# Side-chain swaps in a minibinder against a GyrI-like domain

The target was a GyrI-like small molecule binding domain-containing protein from the Terrabacteria group, possibly a single domain of the full protein. Its site consisted of two stretches of strand and the neighbouring helices and loops.

Target sequence: MEFLTIEEGLCVQCMHIGPFDDEPGTIARMDQYLLENGYENDFSKERFHHEIYLSDARRVAPEKWRTVIRHPIK

Starting minibinder, 74 residues: QSNEIEIIRSRYTEYPGPRGLPRPILDDVEGFVKYDPKLGVIVTIVPDEDEEDESEEEIEEYLEELLERFERLQ

Here is the predicted structure of the unmutated complex.
């Protein structure tokens, strides 16, 4: 049996509250923050967009969903 | 209260399963993880402490549903 360690490294993250369709607004805020603070996105074949779903979308109304959006940066 | 943007350093370990099956368990993180390099995304669900344990099949179906929603929103 093999174990796989995934190292996300340096990331920016932000909790998005609300429907998934509204995530671009949260992402735009994250991107602006990177620009203002001297960071860049670092997406590659090994560094991905990460969504961490904190609420159960099958039980919770869309306006109450809580999702952490995490992006690799450098 | 606004959602704060954070810079973090992150690492996790994913145990490989049989070919084609997700391996959701991280050693020291409460959650189930699915990795899709074709879409360039990692999705994680964090179980609610008050929920009954779901079967592994139900968790996999939910992860697939979330991944399909992510793909459609691209």
């Amino acid at each position: 049996m093999e174990f796989l360690t995934i190292e996300e490294g340096l990331c920016v993250q932000c909790m998005h509250i609300g429907p998934f369709d509204d995530e671009p607004g949260t992402i735009a805020r994250m991107d602006q923050y990177l620009l203002e603070n001297g960071y860049e996105n670092d997406f590659s074949k090994e560094r991905f967009h990460h969504e961490i779903y904190l609420s159960d979308a099958r039980r919770v109304a869309p306006e109450k969903w809580r999702t952490v959006i995490r992006h690799p940066i450098k | 209260q606004s959602n704060e943007i954070e810079i973090i350093r992150s690492r996790y370990t994913e145990y490989p399963g049989p070919r084609g099956l997700p391996r959701p368990i991280l050693d020291d993180v409460e959650g189930f993880v699915k990795y899709d390099p074709k879409l360039g995304v990692i999705v994680t669900i964090v179980p609610d402490e008050d929920e009954e344990d779901e079967s592994e099949e139900e968790i996999e179906e939910y992860l697939e549903e979330l991944l399909e929603r992510f793909e459609r929103l691209q």

In the starting model, the binder's first strand paired with the target backbone between Leu4 and Gln13, and its fourth strand paired with target His49 to Tyr53. The binder's helix lay against target Phe20, Tyr53 and nearby residues.

All structures and binding outcomes were computed rather than measured. At each step, a script made one or two swaps in the parent, the best design up to that point.

## 1. Positions 14 and 15

Swapping binder glutamate 14 to arginine and tyrosine 15 to leucine was predicted to be neutral, and the parent stayed. Arg14 kept the backbone hydrogen bond to target Leu4 and added packing against it, while Leu15 lost the tyrosine's contact with target Phe3. The gain and loss may have cancelled, or neither may have mattered much.

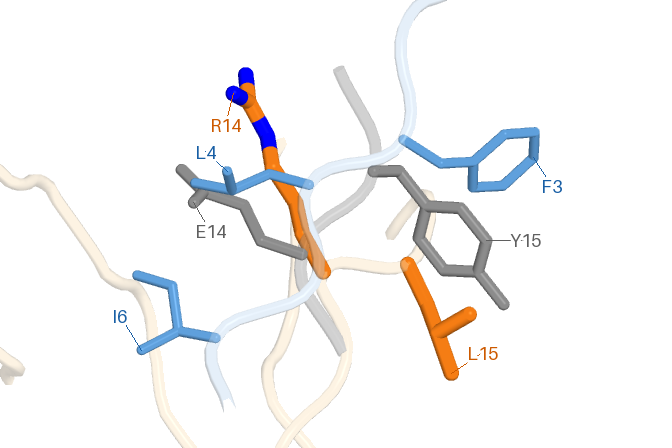
Glutamate 14 to arginine and tyrosine 15 to leucine, with old side chains in gray, new ones in orange, and target Phe3, Leu4 and Ile6 in blue. These views use one predicted model apiece and draw its polar contacts as dashes; the text goes by what most predictions agree on, which may be fewer bonds.

## 2. Position 12

Binder tyrosine 12 to valine came out level in the prediction and was not kept. Valine retained the backbone bond to target Ile6 and the packing on target Glu8, but no longer packed against Ile6. Binder Tyr35 also lost contact with target Phe48. The ring at position 12 appeared dispensable while the strands remained paired.

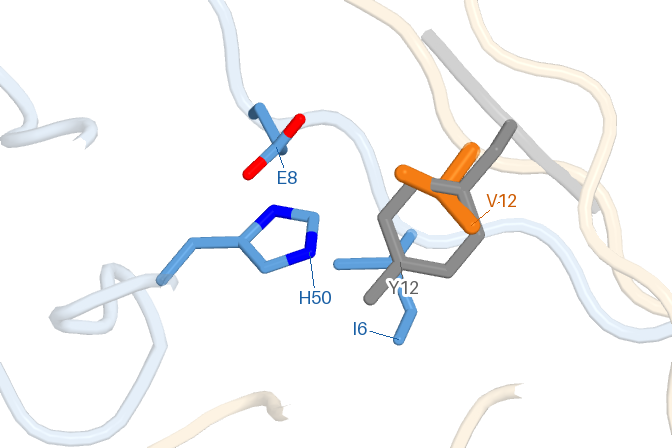
Tyrosine 12 to valine, beside target Ile6, Glu8 and His50.

## 3. Positions 3 and 40

Together, binder asparagine 3 to leucine and glycine 40 to isoleucine were predicted to weaken binding greatly, and both were discarded. In the parent, Asn3 had hydrogen-bonded through its backbone to target Arg29, and Gly40 had paired with the backbone of target His49. The variant could not be placed reliably on the target, so contacts could not explain the loss or assign it to either swap.

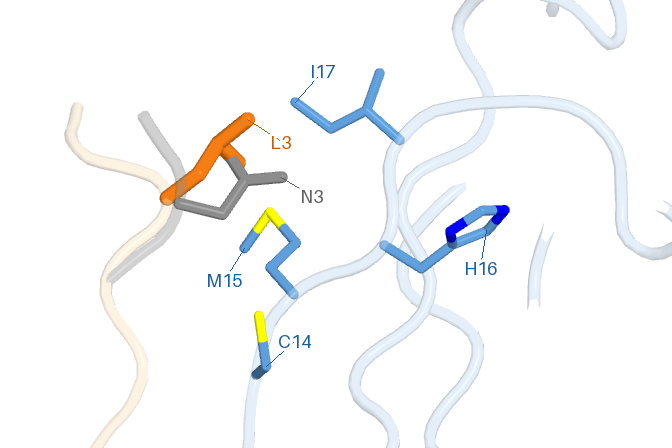
Asparagine 3 to leucine, with target Cys14, Met15, His16 and Ile17.

## 4. Positions 10 and 14

Changing binder serine 10 to arginine and glutamate 14 to glycine left predicted binding about the same, so the parent stood. Arg10 kept the backbone bonds to target Glu8 and Gly9, but lost serine's other hydrogen bonds to target Glu8 and Arg70 and brought a like charge near that arginine. Gly14 still paired with target Leu4. New packing of binder Ile5 on target Met30 and binder Tyr15 on target Met1 may have offset the poorer polar fit.

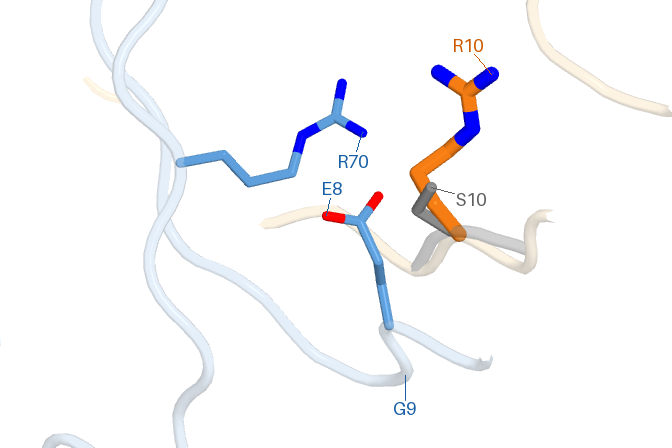
Serine 10 to arginine, near target Glu8, Gly9 and Arg70.

## 5. Position 41

With the swap of valine 41 to tyrosine, the binder was predicted to bind far more weakly, and the change was dropped. Both side chains rested against target His49, and the only contact lost was between binder Pro37 and target Phe48. That alone hardly explained so large a fall. One possibility was that the bulky ring disturbed how this end of the fourth strand sat on the target.

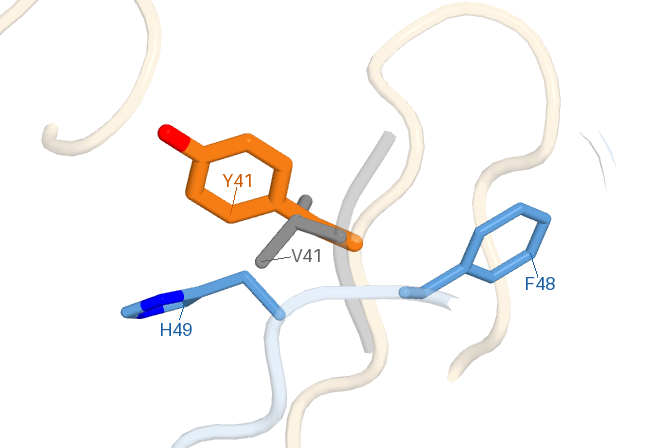
Valine 41 to tyrosine, next to target Phe48 and His49.

## 6. Positions 7 and 12

Binder isoleucine 7 to methionine and tyrosine 12 to phenylalanine were predicted to be neutral as a pair and were not adopted. Ile7 had occupied a hydrophobic patch formed by target Leu10, Val12, Tyr33, Tyr39 and Ile73, and methionine lost touch with Leu10 and Val12. Phe12 kept the tyrosine's contacts and added target His50. Binder Ile5 also reached target Met30, and binder Arg11 formed a salt bridge with target Glu7, perhaps compensating for the reduced packing in the patch.

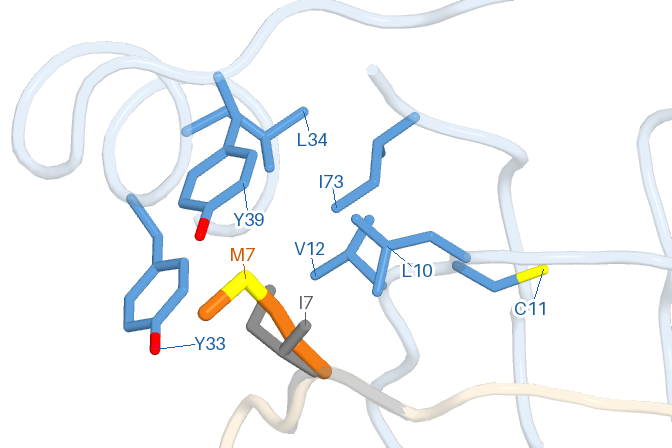
Isoleucine 7 to methionine, among target Leu10, Val12, Tyr33, Tyr39 and Ile73.

## 7. Position 60

The prediction hardly moved for binder glutamate 60 to leucine, and the parent was retained. Neither residue at this helix position made a lasting contact with the target, which probably explained why removing the charge mattered little. Binder Ile5 again picked up target Met30, without evident benefit.

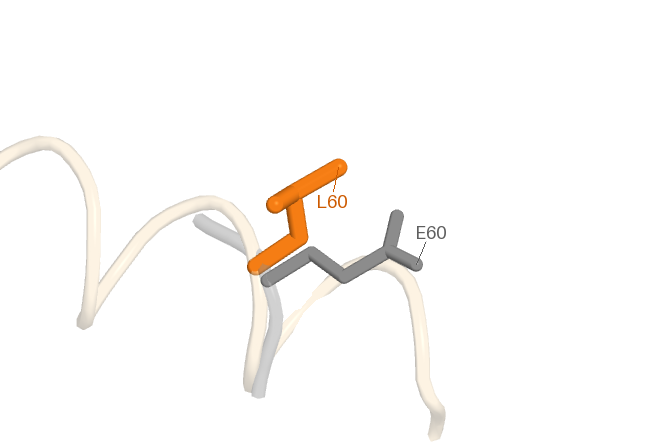
Glutamate 60 to leucine, with no target residue close enough to be drawn.

## 8. Position 40

Swapping binder glycine 40 to tyrosine was predicted neither to strengthen nor to weaken binding appreciably, so glycine stayed. Tyr40 preserved the backbone bond to target His49 and lay against target Lys45 and Phe48. Meanwhile, binder Pro37 lost its packing on target Phe48, as did binder Arg11 on target Glu7. Glycine was evidently not essential here, so side-chain size alone could not account for step 3.

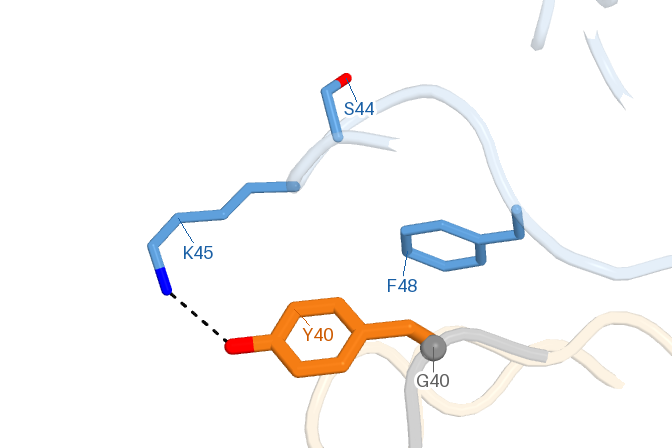
Glycine 40 to tyrosine, beside target Ser44, Lys45 and Phe48.

## 9. Positions 9 and 58

Binder arginine 9 to glutamate, combined with glutamate 58 to glycine, came out even with the parent in the prediction and was set aside. Arg9 had only grazed target Gly9 and Leu10, whereas the new glutamate packed against Gly9. Binder position 58 remained at the fringe of target Arg58. Binder Thr13 replaced Pro16 against target Phe3, and binder Tyr35 lost target Phe48. Both swapped side chains seemed too peripheral for their charges to count for much.

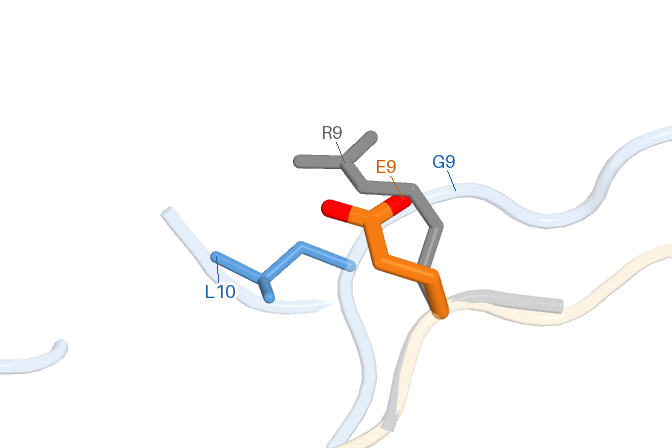
Arginine 9 to glutamate, near target Gly9 and Leu10.

## 10. Positions 43 and 73

Together, binder valine 43 to leucine and leucine 73 to glutamine were predicted to strengthen binding, and this design became the parent. Val43 had packed against target Tyr53, and the longer leucine reached target Glu51 as well. Gln73 stayed against target Phe20 and added a hydrogen bond to its backbone, which a leucine side chain cannot make. Packing was lost between binder Pro16 and target Phe3, and between binder Phe70 and target Glu51. The added reach or the new hydrogen bond could have supplied the gain, but neither swap was tried alone.

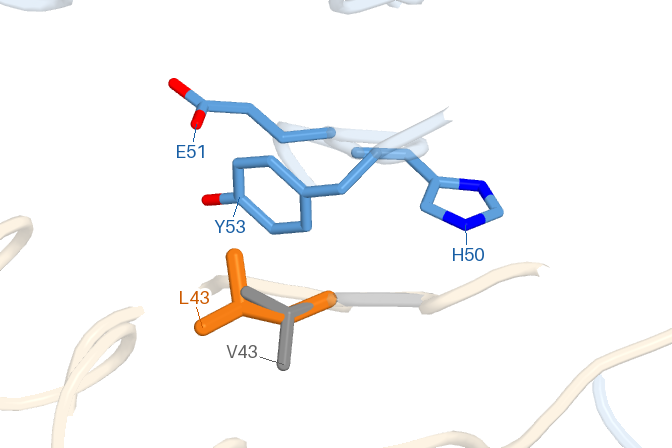
Valine 43 to leucine, alongside target His50, Glu51 and Tyr53.

## 11. Positions 7 and 40

Binder isoleucine 7 to tyrosine with glycine 40 to leucine came out far behind in the prediction, and neither was kept. No dependable model of the complex emerged, leaving the fate of the hydrophobic contacts at position 7 and the backbone bond to target His49 unknown. Tyrosine may have overfilled the patch that had accepted isoleucine and methionine. Alternatively, position 40 may have tolerated a flat ring better than a branched aliphatic side chain, which would also fit step 3.

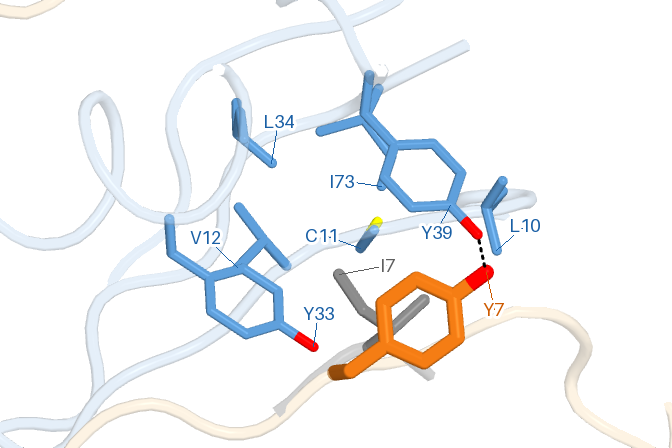
Isoleucine 7 to tyrosine, with target Leu10, Val12, Tyr33, Tyr39 and Ile73.

## 12. Positions 6 and 42

Swapping binder glutamate 6 to serine and isoleucine 42 to leucine was predicted to be neutral, leaving the parent in place. Ser6 lost the side-chain hydrogen bond to target Gln13 but held the backbone one. Leu42 kept its backbone bonds to target His49 and Glu51 and its packing on target Phe48 and His50, while trading target Ile6 for Glu8. The intact strand pairing may have made both changes easy to absorb.

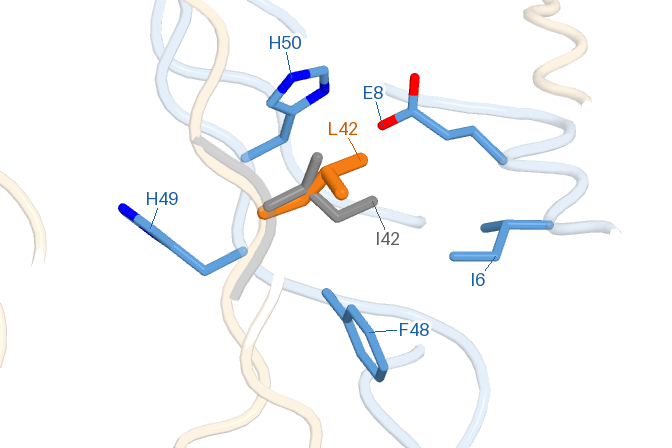
Isoleucine 42 to leucine, among target Ile6, Glu8, Phe48, His49 and His50.

## 13. Position 14

Predicted binding was essentially unchanged by binder glutamate 14 to isoleucine, which was not carried forward. In this parent, Glu14 only brushed target Phe3, Leu4 and Thr5. Isoleucine formed the backbone bond to target Leu4 and packed against both Leu4 and Ile6, while binder Tyr12 gained target His50. As in the variants carrying arginine and glycine, the side chain here appeared to matter little, even with extra contacts.

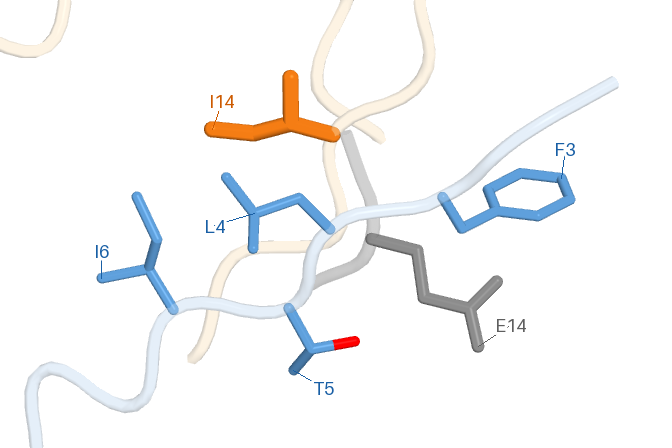
Glutamate 14 to isoleucine, beside target Phe3, Leu4, Thr5 and Ile6.

## 14. Positions 6 and 45

After the swaps of glutamate 6 to threonine and isoleucine 45 to leucine, the binder was predicted to bind about as tightly as the parent, which stayed. Like serine, Thr6 kept only the backbone bond to target Gln13. Leu45 drew back from target Tyr53, where isoleucine had packed. Contacts elsewhere shifted both ways: binder Thr44 gained packing on target His50, for example, while binder Leu43 lost target Glu51. These changes may have roughly balanced.

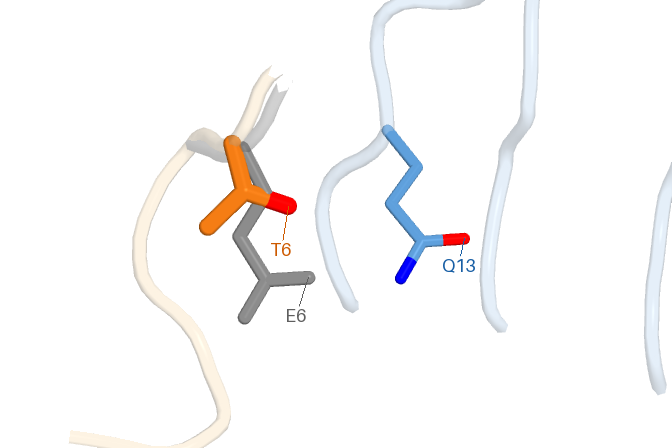
Glutamate 6 to threonine, next to target Gln13.

## 15. Position 70

Binder phenylalanine 70 to tyrosine was predicted to be neutral and was not adopted. Either ring rested on target His49, and the added hydroxyl found no hydrogen-bond partner on the target, a likely reason for the lack of change. Binder Arg9 gained packing on target Gly9, to no apparent effect.

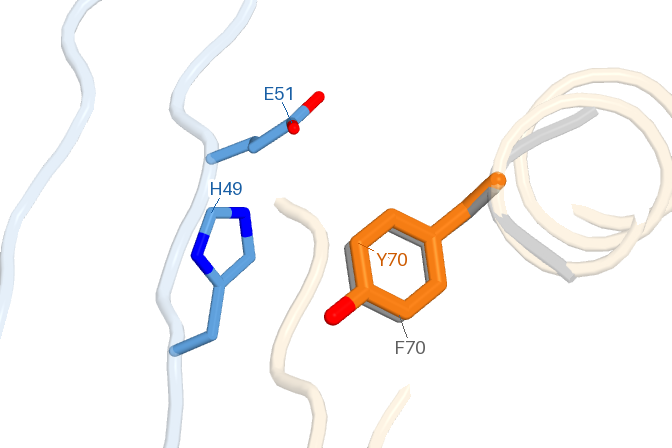
Phenylalanine 70 to tyrosine, near target His49 and Glu51.

## 16. Position 41

With the swap of valine 41 to alanine, the binder was predicted to bind more tightly and became the parent. Valine had packed against target His49, whereas alanine only skimmed target Phe48 and His49. Along the first strand, binder Arg9 gained packing on target Gly9, binder Ser10 packed against target Arg70, and binder Arg11 formed a salt bridge with target Glu7. Binder Asp28 lost its salt bridge with target Arg70, and binder Val29 and Tyr35 lost target Ile52 and Ile6, respectively. With alanine ahead of valine and tyrosine far behind, the trend suggested a cramped position where less bulk let the binder settle better.

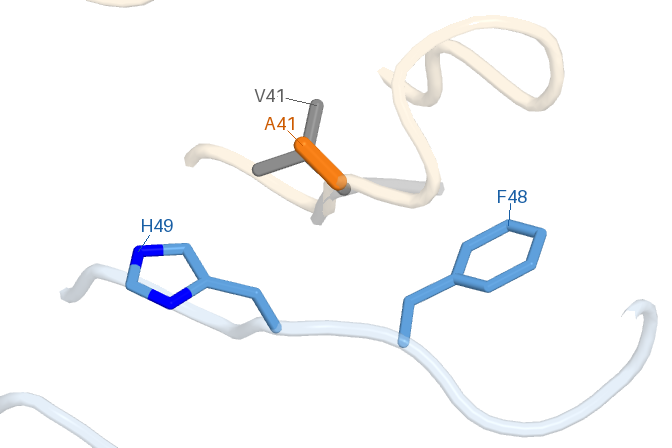
Valine 41 to alanine, next to target Phe48 and His49.

## The final design

The best design came from step 16 and carried three swaps: valine 41 to alanine, valine 43 to leucine and leucine 73 to glutamine. It came out far ahead of the starting design in the prediction, and its interface was modelled with confidence.

Final sequence: QSNEIEIIRSRYTEYPGPRGLPRPILDDVEGFVKYDPKLGAILTIVPDEDEEDESEEEIEEYLEELLERFERQQ

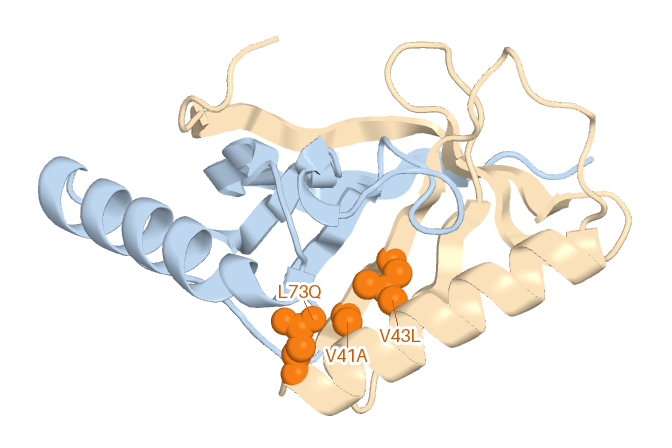
The whole final complex, with the target in pale blue, the binder in pale orange and the side chains that differ from the start as orange spheres.

## What the predictions favored for this target

The modelled interface rested on two paired strands. On the first, binder positions 6, 8, 10, 12 and 14 supplied backbone hydrogen bonds, and the side chains tried at 6, 10, 12 and 14 were tolerated. Hydrophobic binder Ile5 and Ile7 packed around target Tyr33, and methionine was also accepted at position 7. On the fourth strand, binder positions 40, 42, 44 and 46 supplied the pairing, with isoleucine or leucine at 42 covering target Phe48 and His50. Binder Tyr62, Leu66, Arg69 and Phe70 added helix packing, and binder Glu51 and Glu54 formed salt bridges with target Arg59 and Arg58, although of these only Phe70 was varied.

The predictions most clearly favored a small side chain at binder position 41. They also favored, as a pair, leucine at 43 against target Tyr53 and glutamine at 73 bonded to the backbone of target Phe20. Added hydrophobicity at binder positions 14 and 60 brought no predicted gain. The clearest thing to avoid was a bulky ring at position 41. Isoleucine or leucine at 40, leucine at 3 and tyrosine at 7 also warranted caution, though each was predicted to be deleterious only in combination and none was tried alone.